Mutating a nanobody against a bacterial TfoX/Sxy family protein

The starting design is a 116-residue nanobody that meets its target, a bacterial TfoX/Sxy family protein, with all three CDR loops and some framework. Every structure and binding outcome here comes from computation, not measurement. Residues are numbered sequentially along each chain, not by an antibody scheme.

Target: MSLNQDILDYYTDRLSLLGKINVKRMFGGAGFYLNGRMFALTDGETVYLKGDEQNRARFESRKMEQFAPFDDKPEMRMHYYSLSSEDLEDDDALRELGMLAVEAANRAAAKKKSSPTKRANTRK

Starting design: EVQLVESGGGLVQAGGSLGLSCSASGLTSRIIGMGWYRQAPGKQREFVARIIVDEPIEYADTVKGRFTISRDNAKNTVYLQMNSLKPEDTAVYYCSSYTLSGQTYWGQGTLVTVSS

A model of the two together, with the target as the first chain:
Amino acid sequence: MSLNQDILDYYTDRLSLLGKINVKRMFGGAGFYLNGRMFALTDGETVYLKGDEQNRARFESRKMEQFAPFDDKPEMRMHYYSLSSEDLEDDDALRELGMLAVEAANRAAAKKKSSPTKRANTRK
Amino acid sequence: EVQLVESGGGLVQAGGSLGLSCSASGLTSRIIGMGWYRQAPGKQREFVARIIVDEPIEYADTVKGRFTISRDNAKNTVYLQMNSLKPEDTAVYYCSSYTLSGQTYWGQGTLVTVSS
């Protein structure tokens, strides 16, 4: 295994300020879930928070780097931002930035459910 | 660095099925996705299927309904189940991985030959 369990437990404990966290191992890292929606992930060295159009300006104002995996493949662009170790240790920063990520995850889930597909009733 | 090893290639008759697997090793904690590409002789490498964390599974239009990509949660392994194979599916199939640093790693490829 490439991901240290002690560091994963530490991240989980810190992120639990946001609520009841479920953790799932993914490829070789882990994802952090709240109410079945992934809002953060880790490679074992850094925690990354989910971004979207609504929280991007705030994350950028904190100089959090967005990962865009490939310049030549913009459709594969990650919407995750690195969380500094200083902010991870600061309860107020973690609550603010972490909740922005949770809200982004909630918006993504709501967007999928609000797809413009007609709802079937008995008429069609 | 990430190393990828494909397996499962071979010769199969048109209409048949074949399963491919790809194992990742090395610095796998930074992998955020894995996928499959293919290249027929004299043609450009083309996308087949991929799984990216927190994203819907994607397929090329030419394989939708016939190919299924899946992964093992406990391992750094992805699979490609190929059904209803056609001669035009003949290609070298490459596993790829996508990392947080923006690097794409490639396997050595495994040859799939579909005969009519």

Binder residues I31, M34, V53, R71 and N76 gather around the target's loop residue F27. In CDR1, R30 forms a salt bridge with target D43, and in CDR2, D54 forms one with target K50. From CDR3, Y98 lies against target F70, and L100 against target L41, D43 and Y48.

Trial 1 makes G102P and T104S in CDR3, and predicted binding is essentially unchanged. Glycine only brushes target P69 and F70, and threonine has no steady partner. Their replacements just graze target D71 and D72, so little seems gained or lost. The starting design remains the running best.

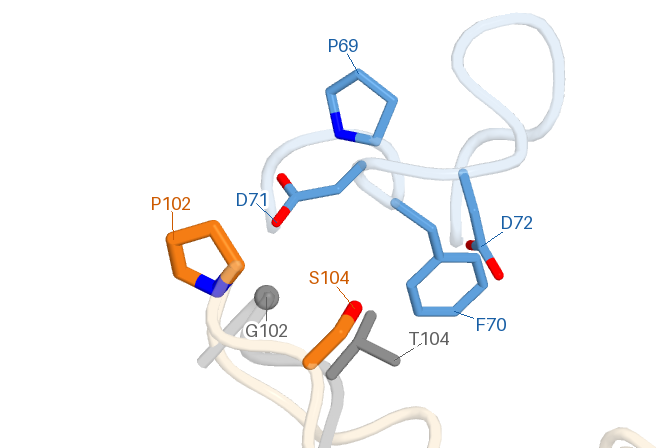
G102P and T104S near target P69, F70, D71 and D72, with old side chains gray, new ones orange and target residues blue. Only one of the repeated predictions is pictured each time, with dashes for its possible hydrogen bonds; the text counts only contacts that most of the models share.

Trial 2 combines D54N in CDR2 with G102Y, giving a far poorer predicted binder. The variant cannot be placed reliably on the target. Aspartate pairs with target K50 and hydrogen-bonds to Y80, and neutral asparagine cannot keep the salt bridge. That loss is a plausible cause, but so is the bulky tyrosine.

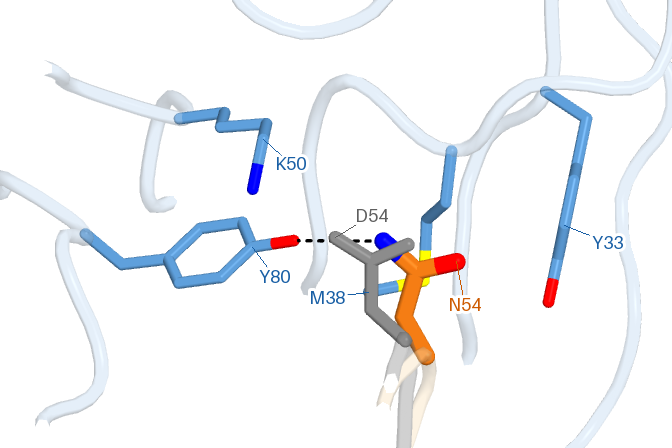
D54N beside target M38, K50 and Y80.

With T28N in CDR1 and I52N in CDR2, trial 3 ranks worse. The backbone hydrogen bond from binder position 28 to target G28 disappears, as does the one from binder N76. Position 52 makes only glancing contact before and after. The loosened hold on G28 may be responsible, though neither mutation is tested alone.

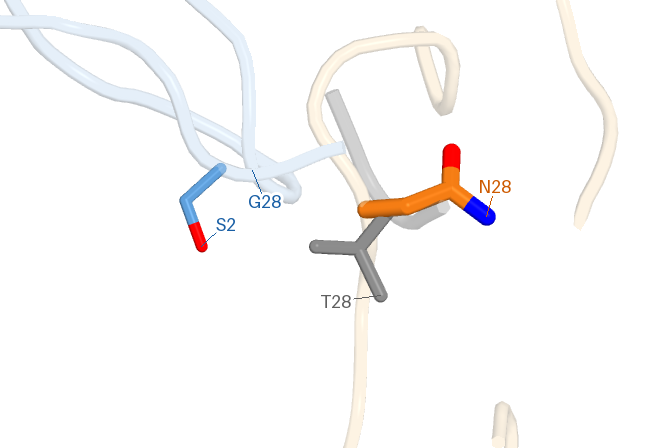
T28N near target S2 and G28.

Trial 4, I32G in CDR1, is expected to reduce affinity. Isoleucine rests against target M78, whereas glycine hardly reaches F27 and F67. New contacts elsewhere, including a salt bridge from binder R30 to target E45, apparently cannot make up for the missing hydrophobic side chain.

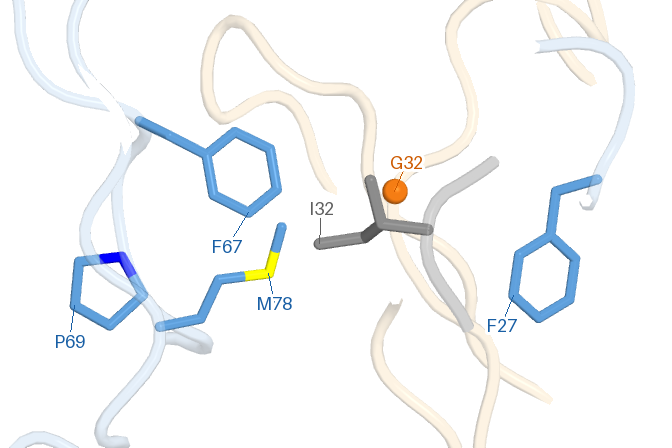
I32G among target F27, F67, P69 and M78.

In trial 5, I32F is disfavored by the calculation. Phenylalanine keeps the contact with target M78, so the contacts do not explain the loss. Since both glycine and an aromatic ring fare worse, the site may prefer isoleucine's size and shape.

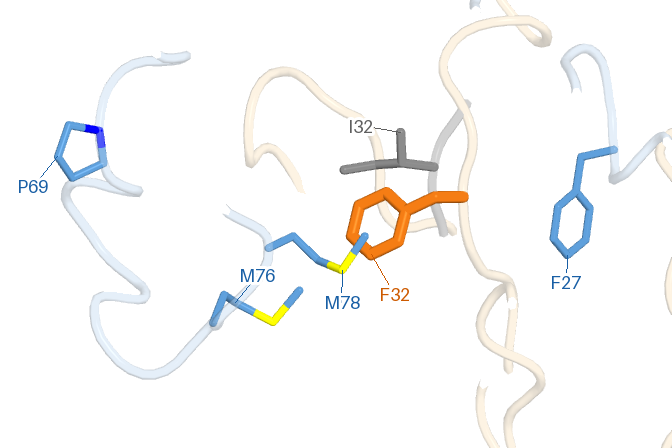
I32F among target F27, P69, M76 and M78.

Trial 6 pairs T28V with I51M in CDR2, and predicted binding is improved. Valine, shaped like threonine but with a methyl for the hydroxyl, keeps the backbone bond to target G28 and adds packing there. Position 51 still only skims target F27. Elsewhere, binder I32 gains target F67, I52 gains F70 and Y37 bonds to D72, while R30 loses its packing on D43 and L100 leaves L41. Neither mutation can take sole credit, and both carry forward in the new running best.

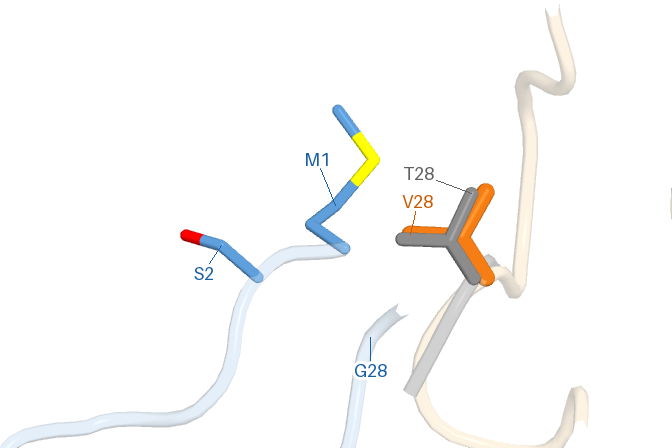
T28V near target M1, S2 and G28.

Trial 7 introduces G33I in CDR1 and I57D in CDR2, and it ranks far worse. The new isoleucine reaches target M76, while position 57 gives up its packing on target R123. The binder shifts, losing the bonds to target G28 from V28 and to D72 from Y37. Added bulk at 33 may displace it, but the aspartate could also contribute.

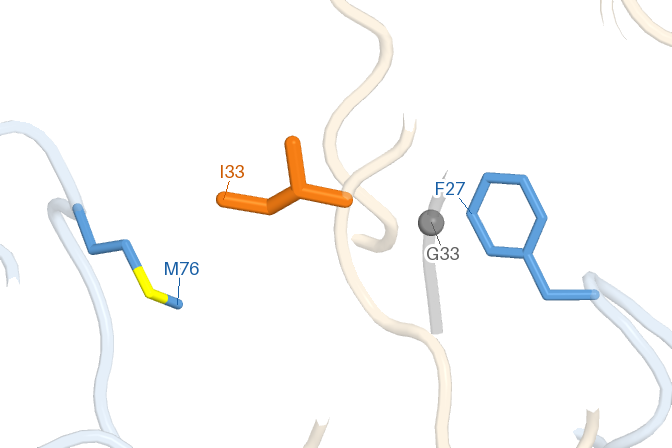
G33I near target F27 and M76.

Y98K, in trial 8, is expected to reduce affinity sharply. Lysine still touches target F70, but a flexible, charged chain is probably a poor substitute for an aromatic ring against phenylalanine. Backbone bonds from binder V28 to target G28 and from binder G102 to target D71 also vanish.

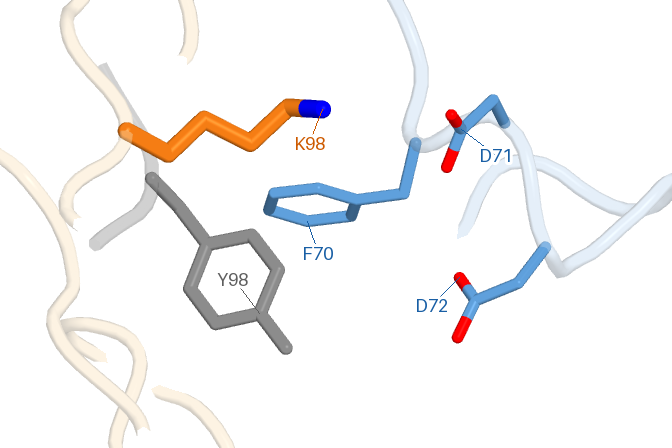
Y98K beside target F70, D71 and D72.

Trial 9 makes L100I and yields a better predicted binder. Both isomers contact target D43, Y48 and F67, and binder R30 regains its packing on D43. Isoleucine branches closer to the backbone, which may improve the fit or steady CDR3, though the contacts leave this open. L100I joins the running best.

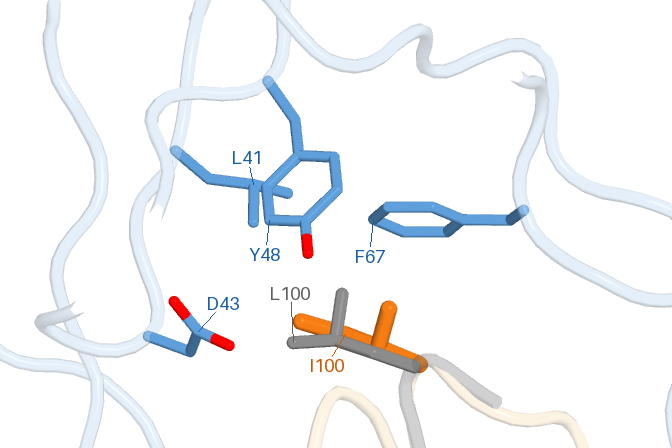
L100I among target L41, D43, Y48 and F67.

In trial 10, G102D greatly reduces predicted binding. In the running best, this glycine makes a backbone hydrogen bond with target D71. Aspartate lies against target A68 instead, and binder T104 loses its bonds to D71 too. Proline was tolerated in trial 1, on the starting design, so the trouble may be negative charge near target D71 and D72 more than the loss of glycine.

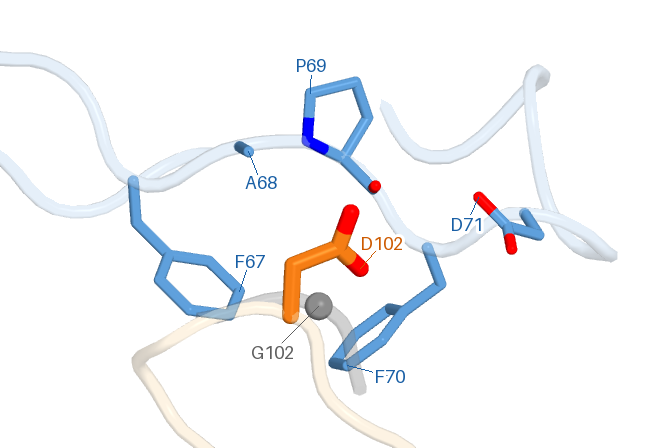
G102D beside the target loop from F67 to D71.

Trial 11 combines I31L in CDR1 with the reversal I100L, and the calculation disfavors it. Position 31 stays against target F27 and position 100 keeps its partners. Binder R50 gains a salt bridge to target D72, while T104 loses a bond to D71. Undoing trial 9 could account for the decline, so the effect of I31L is uncertain.

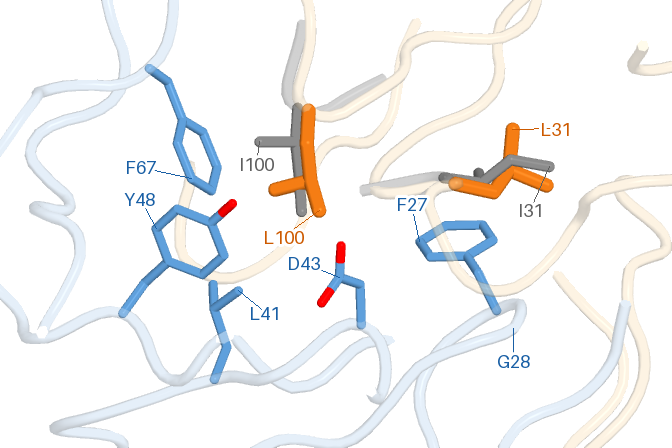
I31L and I100L with target F27, G28, D43, Y48 and F67.

Trial 12, R50Y in CDR2, ranks far worse. Arginine lies against target K73, a like charge that might seem worth removing, yet with tyrosine no dependable binding pose emerges. Perhaps the site needs a long, flexible side chain, but there are no new contacts to check this against.

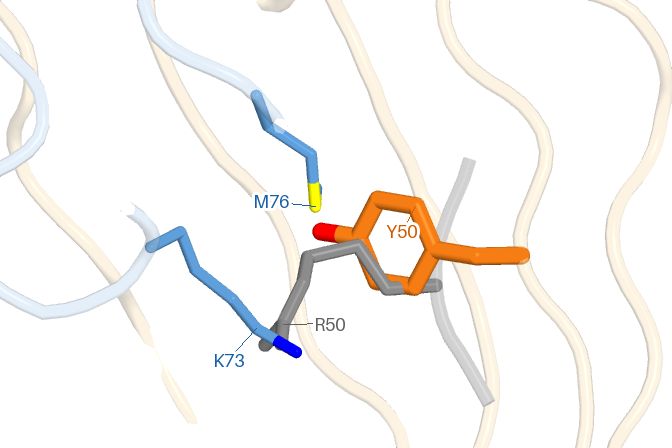
R50Y near target K73 and M76.

With S29I in CDR1 and T99A in CDR3, trial 13 is a much poorer predicted binder. Serine hydrogen-bonds to the backbone of target D43. Isoleucine touches target L3, G28 and D43 but has no hydroxyl to offer, and binder R30 loses its packing on D43. Position 99 only grazes target F70 either way, making S29I the likelier, though unproven, cause.

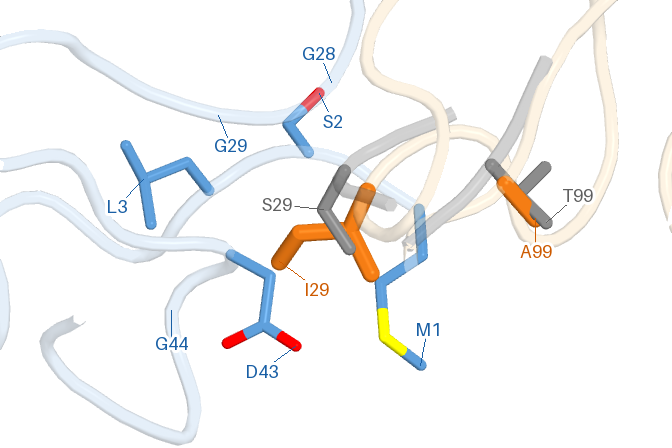
S29I and T99A, with target L3, G28 and D43 among the residues drawn.

Trial 14 makes I52E, and predicted binding falls steeply. Isoleucine by now nestles among target F70, M76 and M78, whereas glutamate scarcely meets F27 and R77. The binder shifts, and its I32 loses target F67 and F70. This hydrophobic patch appears to reject a charge, consistent with the decline when trial 3 included polar asparagine here.

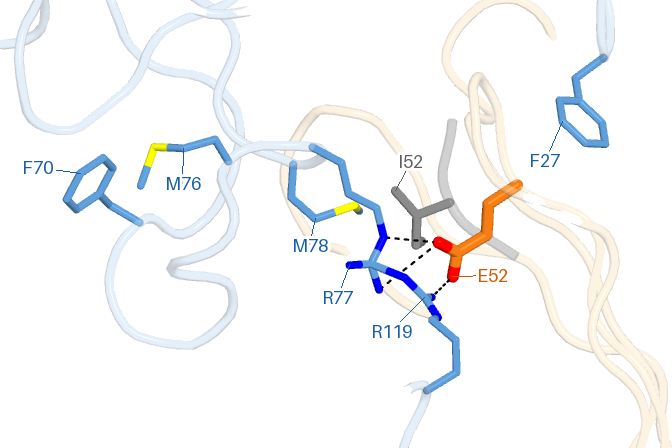
I52E near target F70, M76, R77 and M78.

Trial 15 pairs S29I with I32M and is strongly disfavored. The calculation finds no convincing placement. Serine's bond to target D43 is impossible again, and the isoleucine that contacts target F67, F70 and M78 is replaced. Both positions have featured in earlier losses, so either could be at fault.

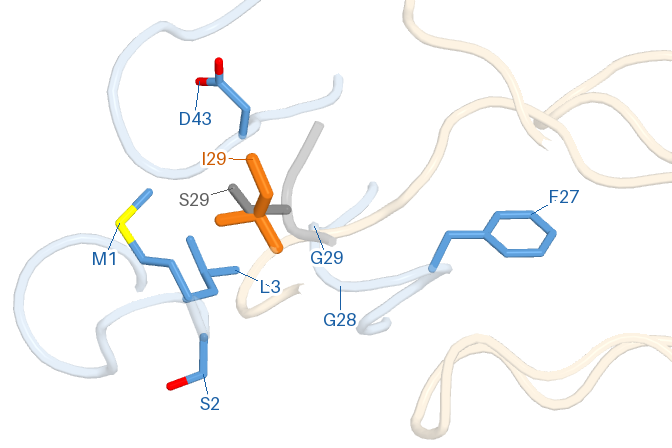
S29I laid onto the earlier design's pose, near target L3, F27, G28 and D43.

In trial 16, I52L with T99R ranks far worse. Again the pose is too uncertain to read. Leucine preserves hydrophobicity but may fit target F70, M76 and M78 differently, while arginine adds bulk and charge where threonine only skirts F70. The two effects cannot be separated.

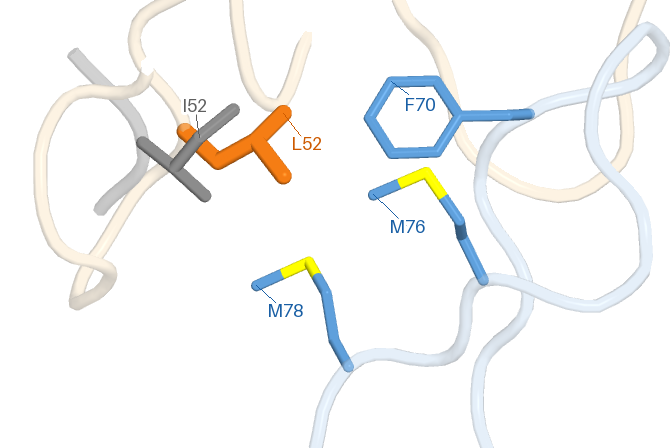
I52L among target F70, M76 and M78.

Trial 17, Q103K in CDR3, leaves predicted binding about the same. Both side chains lie at the fringe of target D71, and lysine forms no salt bridge with it. An opposite charge nearby is apparently not enough, and the running best stands.

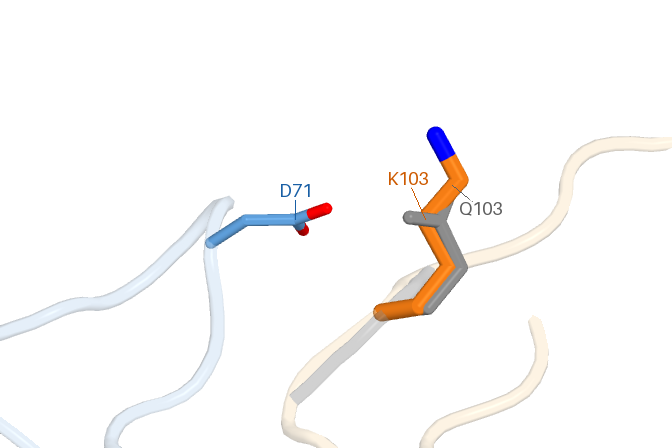
Q103K near target D71.

The best design overall is that of trial 9, carrying T28V, I51M and L100I. It is a far better predicted binder than the start, with a confidently modelled interface.

Final design: EVQLVESGGGLVQAGGSLGLSCSASGLVSRIIGMGWYRQAPGKQREFVARMIVDEPIEYADTVKGRFTISRDNAKNTVYLQMNSLKPEDTAVYYCSSYTISGQTYWGQGTLVTVSS

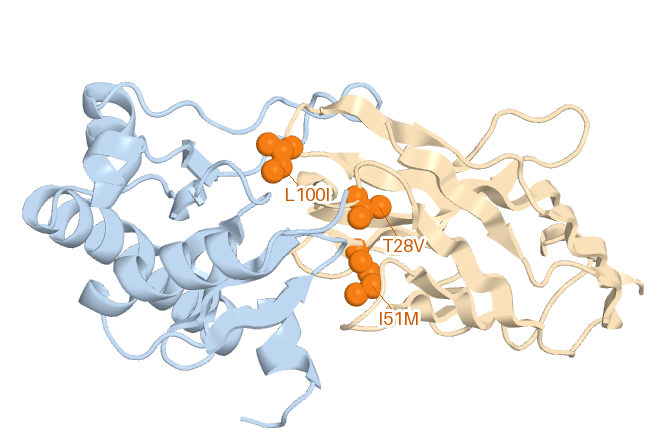
The final complex, with the target pale blue, the binder pale orange and the mutated side chains as orange spheres.

For this target, the predictions favor well-fitted hydrophobic side chains: isoleucine at binder positions 32 and 52 against the patch formed by target F67, F70, M76 and M78, isoleucine at 100 by target Y48 and F67, and tyrosine at 98 against target F70. The best design also surrounds target F27 with I31, M34 and V53, and sets V28 against target G28.

Among polar contacts, the predictions favor keeping binder S29 and R30 at target D43, D54 at target K50 and Y80, and the G102 backbone at target D71, although the evidence for S29 and D54 comes from paired mutations and R30 is never varied. They disfavor acidic residues at binder positions 52 and 102, lysine at 98, tyrosine in place of R50, and either glycine or phenylalanine at 32.